A Nanobody Against a BolA-Like Protein

This worked example starts from a nanobody (a single-domain antibody, or VHH) of 117 residues, placed against a BolA-like protein from Legionellales. Every structure and every verdict below is computed; nobody has measured whether any of these proteins bind.

Target sequence: MLKNEEIEQQFKAIDDVFYVKVDGDGYHYQITIVSDIFLNKPKVARQQWVYAQLKELITTGKLHAINMKTWTKEEWGGQHG

Starting nanobody: QVQLQESGGGLVEAGGSLRLSCLGSGLTSSNNAMGWFRQAPGKEREFVASINWEKDIINYADSVKGRFTISRDNAKNTVYLQMSSLKPEDTAVYYCAGPGPGPGPVWGQGTQVTVSS

Predicted structure:
Amino acid sequence: MLKNEEIEQQFKAIDDVFYVKVDGDGYHYQITIVSDIFLNKPKVARQQWVYAQLKELITTGKLHAINMKTWTKEEWGGQHG
Amino acid sequence: QVQLQESGGGLVEAGGSLRLSCLGSGLTSSNNAMGWFRQAPGKEREFVASINWEKDIINYADSVKGRFTISRDNAKNTVYLQMSSLKPEDTAVYYCAGPGPGPGPVWGQGTQVTVSS
Repeated sequence: MLKNEEIEQQFKAIDDVFYVKVDGDGYHYQITIVSDIFLNKPKVARQQWVYAQLKELITTGKLHAINMKTWTKEEWGGQHG
Repeated sequence: QVQLQESGGGLVEAGGSLRLSCLGSGLTSSNNAMGWFRQAPGKEREFVASINWEKDIINYADSVKGRFTISRDNAKNTVYLQMSSLKPEDTAVYYCAGPGPGPGPVWGQGTQVTVSS
């Protein structure tokens, strides 16, 4: 079972990631990433970047059910708590 | 739970300075980032500045670079926004934002900044 904190640490190590939060039950995961690396990128490109960071976990079968929120800082600030 | 409280707003003449404070409580080890946003009447809330103190990352909106400085006092769980060379277009309600229980941010109640010419 892959811990939420282990997934978070992979993104926290990336300099351009402002904030990461992972909520998961060990099988289904919700990953929230806030970064301006997403500026001017469509949702598909943002998701591809996230999958690239998780490639090893996905290809080894440790991680397979992911839902994601990929926001710039300004987009994150547009969310109502 | 994370709770945020802004203070330091007020009325100031153009060219003046203010320091805003955001006191955070209920922070956990995963709560390592905060930002300042502002909303002028009739406009959408916009990004002003952000700080991730675990990673030592600070960012500013282009409109405030060189005039505003974000900082943190770890001992007081407080994030500051030092504003100088204020302009009438900086007039807005300023909000601090931090990580919440869901994907989106938790917000303070806001503090009004009014810059007169």

Residues are numbered sequentially along each chain. The starting design lies across a patch of the target built from aromatic residues (F18, Y19, W71, W76) and lysines (K12, K21, K69, K73), with one acidic residue, D15, at its edge. The binder's CDR2 covers the F18 side: S50 and N52 rest against F18, S50 and N59 hydrogen-bond to K73, K55 hydrogen-bonds to the backbone of K12, I14 and V17, and I57 touches D15. From CDR1, A33 also meets F18. CDR3 alternates glycine and proline, and its prolines do the touching: P99 on Y19, P103 among T32, K69 and W71, and P105 on W76 and Q79. Three framework residues join in, with F37 and F47 near K73 and W107 against G77. Each mutant below is built on the running best, which at the outset is this starting design.

1. The first mutant carries S50A, in CDR2. It is a better predicted binder than the starting design and becomes the running best. S50 lies against the target's F18 and hydrogen-bonds to K73; A50 keeps the contact with F18 and gives up the hydrogen bond. Nearby, the binder's E54 now reaches K12, I57 moves from D15 to F18, and P103 adds a contact with Q30. A likely reason is that a small nonpolar side chain suits the aromatic face of F18 better than a polar one, while N59 still holds K73.

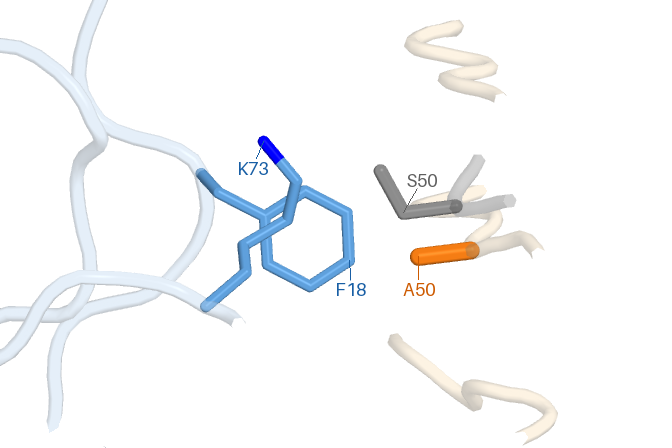
The S50A mutation beside target residues F18 and K73, with the old side chain in gray, the new one in orange and the target's residues in blue. Dashes in these pictures mark polar contacts in a single prediction; the discussion ignores those that don't recur across predictions.

2. The next mutant carries G102R, in the middle of CDR3. It is predicted to be tolerated, scoring level with the running best, which stays as it was. G102 has only a slight contact with the target's K21. R102 extends a long, positively charged side chain that settles against G81 at the target's C-terminal end. One plausible reading is that this contact adds little because G81 has no side chain to grip and offers the arginine no opposite charge.

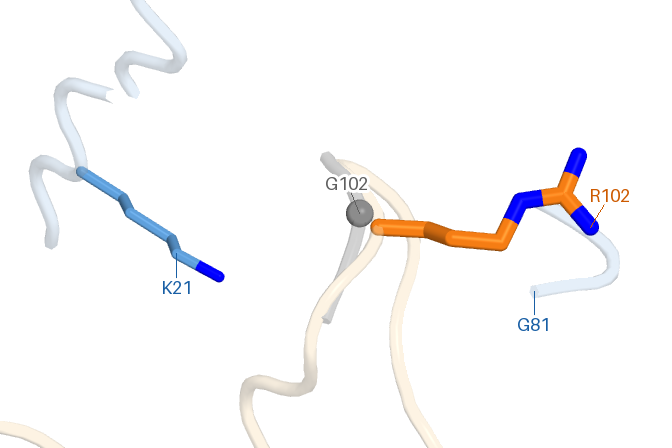
The G102R mutation, with target residues K21 and G81.

3. This mutant combines P99A and P105G, at two of the CDR3 prolines. The pair is predicted to be severely damaging, and the running best is kept. In the running best, P99 lies on the target's Y19, and P105 covers W76 and Q79. With A99 and G105 in place, the model no longer settles on a dependable placement, so there are no new contacts to read. Both mutations trim nonpolar surface that faces aromatic residues, which may be why the loop loses its hold, but the pair cannot show which loss matters more.

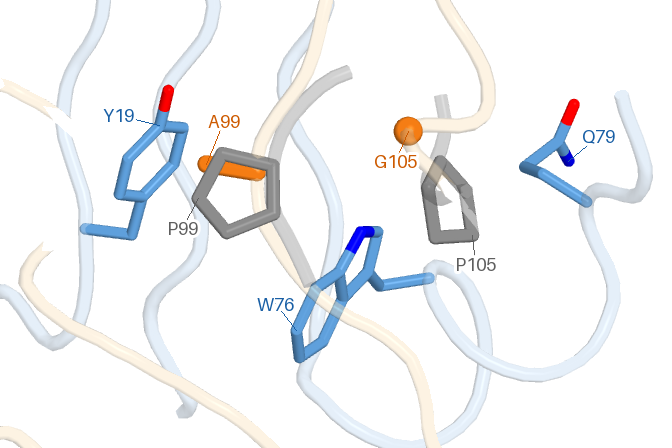
The P99A and P105G mutations, with target residues Y19, W76 and Q79.

4. Here N59S, in CDR2, is paired with P105I, in CDR3. No real change is predicted, and the running best stands. N59 both touches and hydrogen-bonds to the target's K73; S59 keeps the touch but loses the bond. I105 covers W76 and Q79 just as P105 does. Elsewhere, P101 loses a backbone hydrogen bond to K21, and P103 loses its contact with T32 and its backbone hydrogen bond to W76. Isoleucine is nonpolar like proline, which probably explains why it can sit on the same surface; why the lost bonds cost so little is not clear from the contacts.

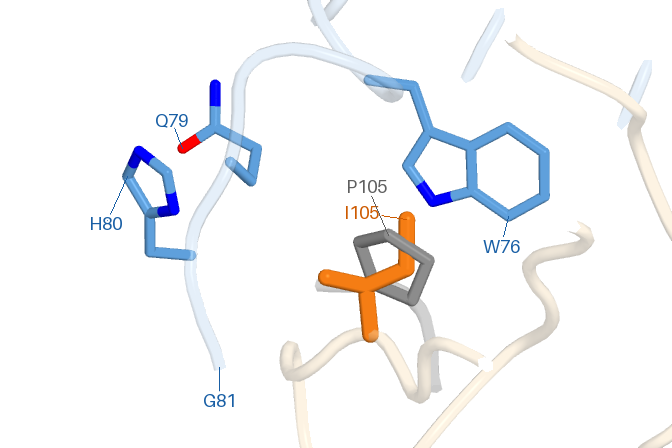
The P105I mutation, with target residues W76, Q79, H80 and G81.

5. N32D, in CDR1, and G104F, in CDR3, come together in this mutant. It is expected to be a weaker binder than the running best, which is retained. N32 sits at the fringe of K12 and Y19, and D32 has no steady contact at all. G104 only grazes W71, W76 and Q79, whereas F104 lies firmly against W71, Q79 and G81. A33 also picks up Y19. Against these gains, E54 lets go of K12, P101 loses its backbone hydrogen bond to K21, and P103 leaves Q30. The large ring may win its own contacts by disturbing its neighbors', though the share due to N32D is unknown.

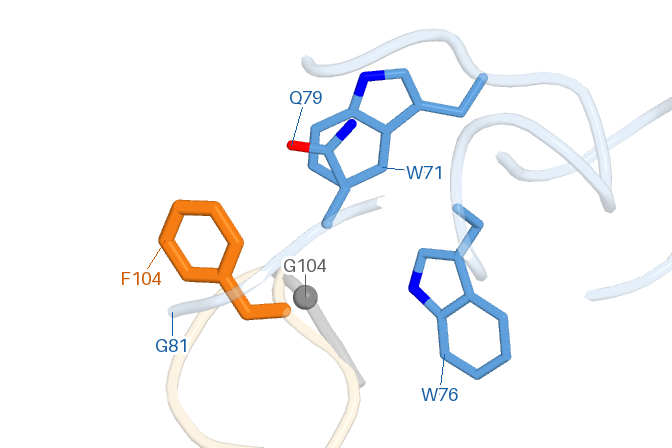
The G104F mutation, with target residues W71, W76, Q79 and G81.

6. The mutations in this mutant are A33H, in CDR1, and P103L, in CDR3. Together they are expected to hurt badly, so the running best does not change. A33 is a small residue against the target's F18. P103 is the busiest proline in the loop, touching Q30, T32, K69 and W71 and making a backbone hydrogen bond to W76. Once H33 and L103 replace them, no trustworthy arrangement of the complex emerges. Leucine is as nonpolar as proline, so loss of greasy character at 103 is an unlikely cause; the contacts do not say which mutation is to blame.

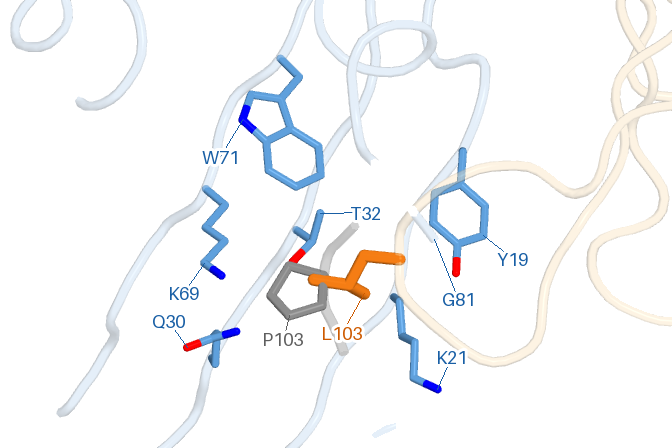
The P103L mutation, with target residues Y19, K21, Q30, T32, K69, W71 and G81.

7. I51E, in CDR2, is joined by P105V, in CDR3. A large predicted loss follows, and the running best holds its place. I51 makes only slight contact with the target's F18, while P105 rests on W76 and Q79. With E51 and V105, the predicted complex loses its definition. Since the similar I105 was tolerated in mutant 4, suspicion leans toward E51, which puts a negative charge where a nonpolar side chain sat beside an aromatic ring. That remains an inference, because the two mutations were not tried apart.

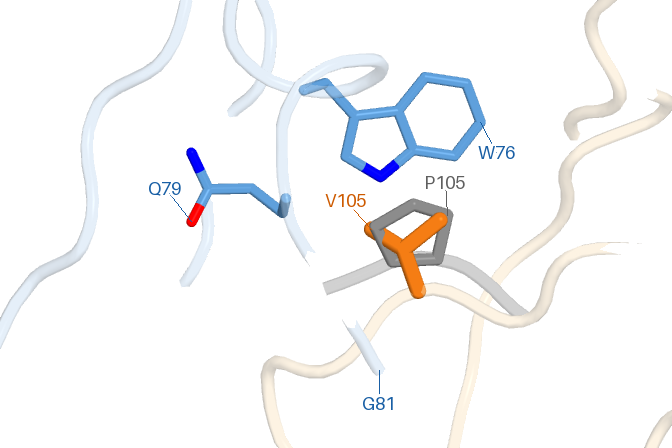
The P105V mutation, with target residues W76, Q79 and G81.

8. This mutant has I51P, in CDR2, and P103V, in CDR3. It is a far poorer predicted binder, and the running best carries on unchanged. The positions are familiar: I51 at the margin of F18, and P103 among Q30, T32, K69 and W71 with its backbone hydrogen bond to W76. With P51 and V103 the model cannot place the binder reliably. Both replacements are nonpolar, so polarity does not explain the result; proline's rigidity at 51 could be a factor, as could its absence at 103.

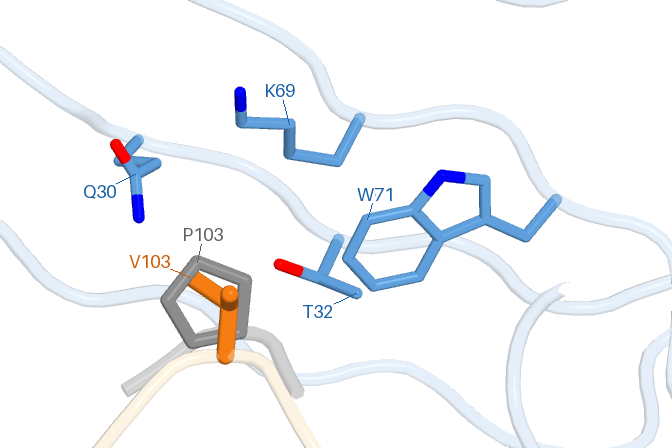
The P103V mutation, with target residues Q30, T32, K69 and W71.

9. Two CDR2 asparagines change in this mutant, through N52L and N59D. The combination is predicted to be heavily damaging, and the running best remains. N52 touches F18 and hydrogen-bonds to its backbone; N59 touches K73 and hydrogen-bonds to it. With L52 and D59, no reliable interface is left to inspect. An aspartate near K73 should suit that lysine's charge, so the more natural suspect is L52, which cannot make the hydrogen bond N52 makes, but the pair leaves this open.

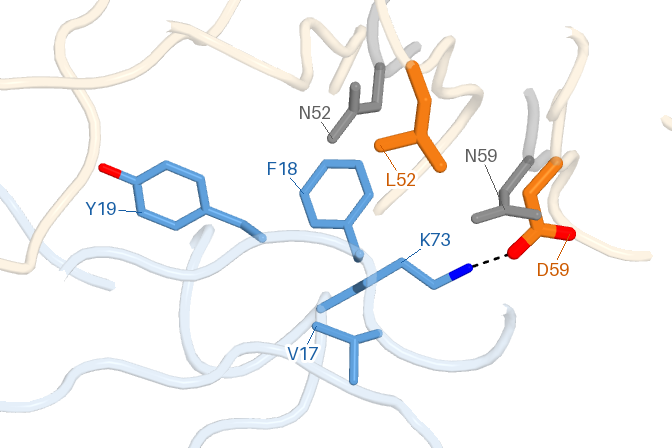
The N52L and N59D mutations, with target residues V17, F18, Y19 and K73.

10. G104S and P105H, neighbors in CDR3, are made together. The result is a predicted loss of plain but not extreme size, and the running best is kept. S104 finds no steady partner, where G104 had at least brushed W71, W76 and Q79. H105 looks busy: it lies against W71, W76 and H80 and hydrogen-bonds to W76, including its backbone. It gives up Q79, however, and around it P101 loses its backbone hydrogen bond to K21 while P103 loses T32 and W71. S30 gains a backbone hydrogen bond to Y19. The new polar contacts seemingly fail to repay the nonpolar ones lost by P103.

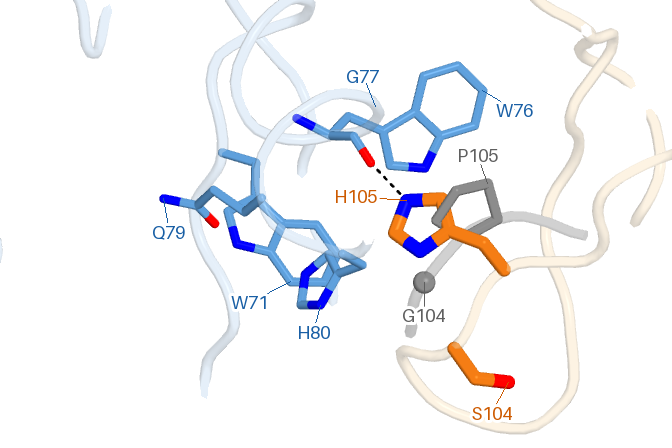
The G104S and P105H mutations, with target residues W71, W76, G77, Q79 and H80.

11. This mutant places G98F at the start of CDR3 and P105I near its end. It is expected to be a much weaker binder, leaving the running best in place. G98 lies close to W76 with little real contact, and P105 covers W76 and Q79. With F98 and I105, the computed pose cannot be trusted. I105 was tolerated alongside S59 in mutant 4, so the bulk of F98 in place of a glycine is the likelier problem, though not a proven one.

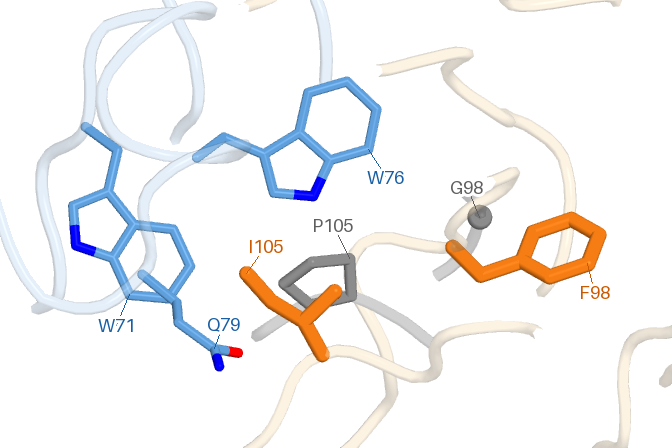
The G98F and P105I mutations, with target residues W71, W76 and Q79.

12. I57K and N59E, both in CDR2, are introduced together. The pair is predicted to be advantageous, and this mutant becomes the running best. I57 simply touches F18. K57 keeps that contact and adds a salt bridge to D15 along with a hydrogen bond to D15's backbone. N59 hydrogen-bonds to K73; E59 forms a salt bridge with it and also reaches F18, despite lying near the target's D36, which has the same charge. F37 gains W76, and A33 loses F18. Matching each charged target residue with its opposite is the probable benefit, shared between two mutations that were not separated.

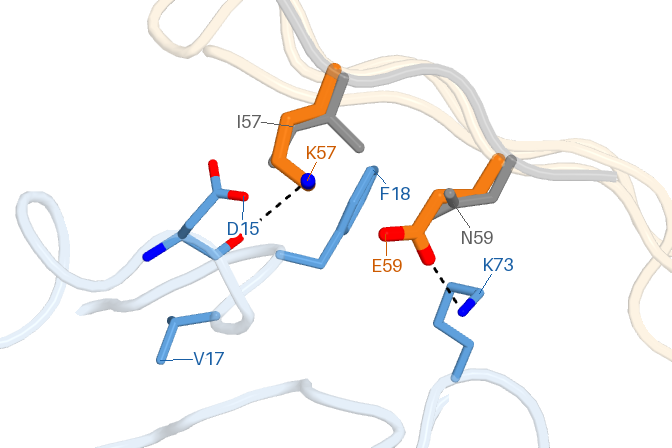
The I57K and N59E mutations, with target residues D15, V17, F18 and K73.

13. A33P, in CDR1, is combined with W53L, in CDR2. This is a further predicted gain, and the mutant takes over as the running best. A33 has only a light touch on F18 and Y19, while P33 sits squarely against both. Neither W53 nor L53 has a steady contact with the target. F47 gains F18, but N52 loses its contact and hydrogen bond there, and K55 drops its hydrogen bond to the backbone of K12. The extra nonpolar surface of P33 against two aromatic rings is the most visible reason, yet a contribution from L53 cannot be excluded.

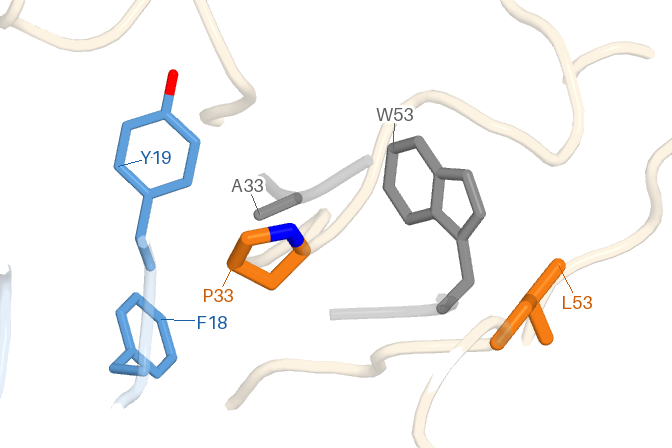
The A33P and W53L mutations, with target residues F18 and Y19.

14. A single mutation, N52V, is made in CDR2. It is predicted to be severely damaging, and the running best stays. N52 now lies only loosely near F18, and V52 makes fuller contact with that ring. Even so, K57 loses its salt bridge with D15, and E59 loses its contact with F18. A nonpolar side chain on an aromatic ring looks favorable in isolation; the cost appears to lie in the neighboring charge pairing it disturbs.

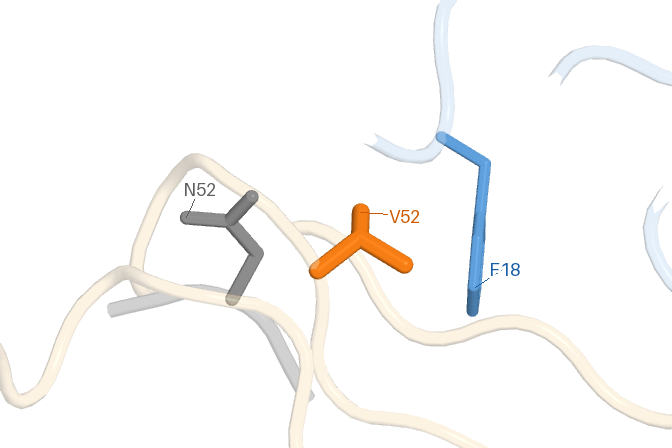
The N52V mutation, with target residue F18.

15. P103Y, in CDR3, is also tested alone. A large predicted loss results, and the running best is unchanged. P103 touches T32, K69 and W71 and makes a backbone hydrogen bond to W76. With Y103 the model offers no dependable placement. Tyrosine is much larger than proline, and a lack of room for it is a reasonable guess.

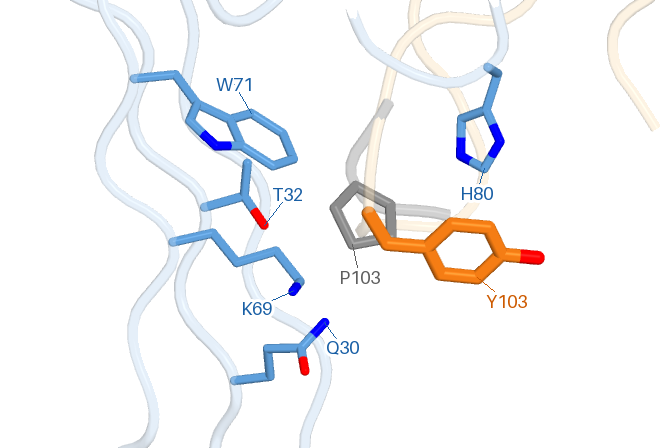
The P103Y mutation, with target residues Q30, T32, K69, W71 and H80.

16. This mutant pairs K55S, in CDR2, with G100Y, in CDR3. It is expected to bind far more weakly, and the running best is retained. K55 hydrogen-bonds to the backbone of I14 and V17, while S55 reaches nothing steadily. G100 skims Y19 and K21, but Y100 lies on W71 and W76, and the whole binder shifts. P33 then meets W76 and N52 regains F18, while F47 loses F18, E54 loses K12 and K57 loses its salt bridge with D15. The shorter serine and the bulky tyrosine could each contribute to the shift.

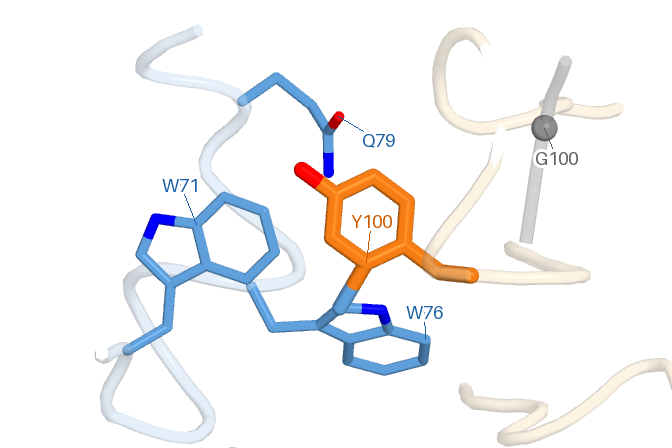
The G100Y mutation, with the old binder laid onto the new pose and target residues W71, W76 and Q79.

The overall best is therefore mutant 13, which carries S50A, I57K, N59E, A33P and W53L and is a far better predicted binder than the starting design.

Final nanobody: QVQLQESGGGLVEAGGSLRLSCLGSGLTSSNNPMGWFRQAPGKEREFVAAINLEKDKIEYADSVKGRFTISRDNAKNTVYLQMSSLKPEDTAVYYCAGPGPGPGPVWGQGTQVTVSS

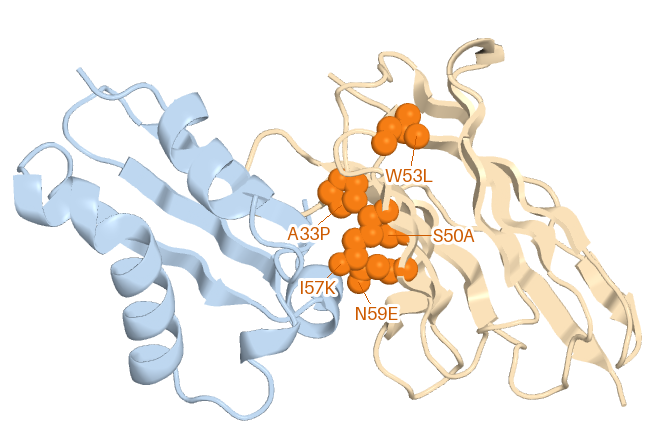
The whole final complex, with the target in pale blue, the binder in pale orange and the side chains that differ from the start shown as orange spheres.

What does this target want from a binder? The predictions favor small, nonpolar side chains over F18 and Y19: alanine at 50, supported by a mutant of its own, and proline at 33, supported only alongside W53L. Around them they favor matched charges, with lysine at 57 for D15 and glutamate at 59 for K73, a pair tested only together. In the final model E54 also forms a salt bridge with K12, and K55 holds the backbone of I14 and V17, so both are worth keeping. The binder's E46, by contrast, lies near the target's E74, a like-charge pairing that no mutant addressed.

In CDR3, proline at 103 is the safest choice: tyrosine alone was predicted to be very damaging, and leucine and valine fared no better in pairs. Position 105 needs a nonpolar side chain over W76 and Q79; proline serves, and isoleucine was tolerated once, but failed beside F98. P99 on Y19 is best left alone, though its only test was shared. Asparagine at 52 should stay, since valine alone was costly, even with more contact. Bulk in place of the glycines at 98, 100 and 104 came with losses each time, always in company, whereas arginine at 102 was neutral. The broader caution is that a new contact is no guarantee of a predicted gain: several poorer mutants made new contacts while disturbing older ones nearby.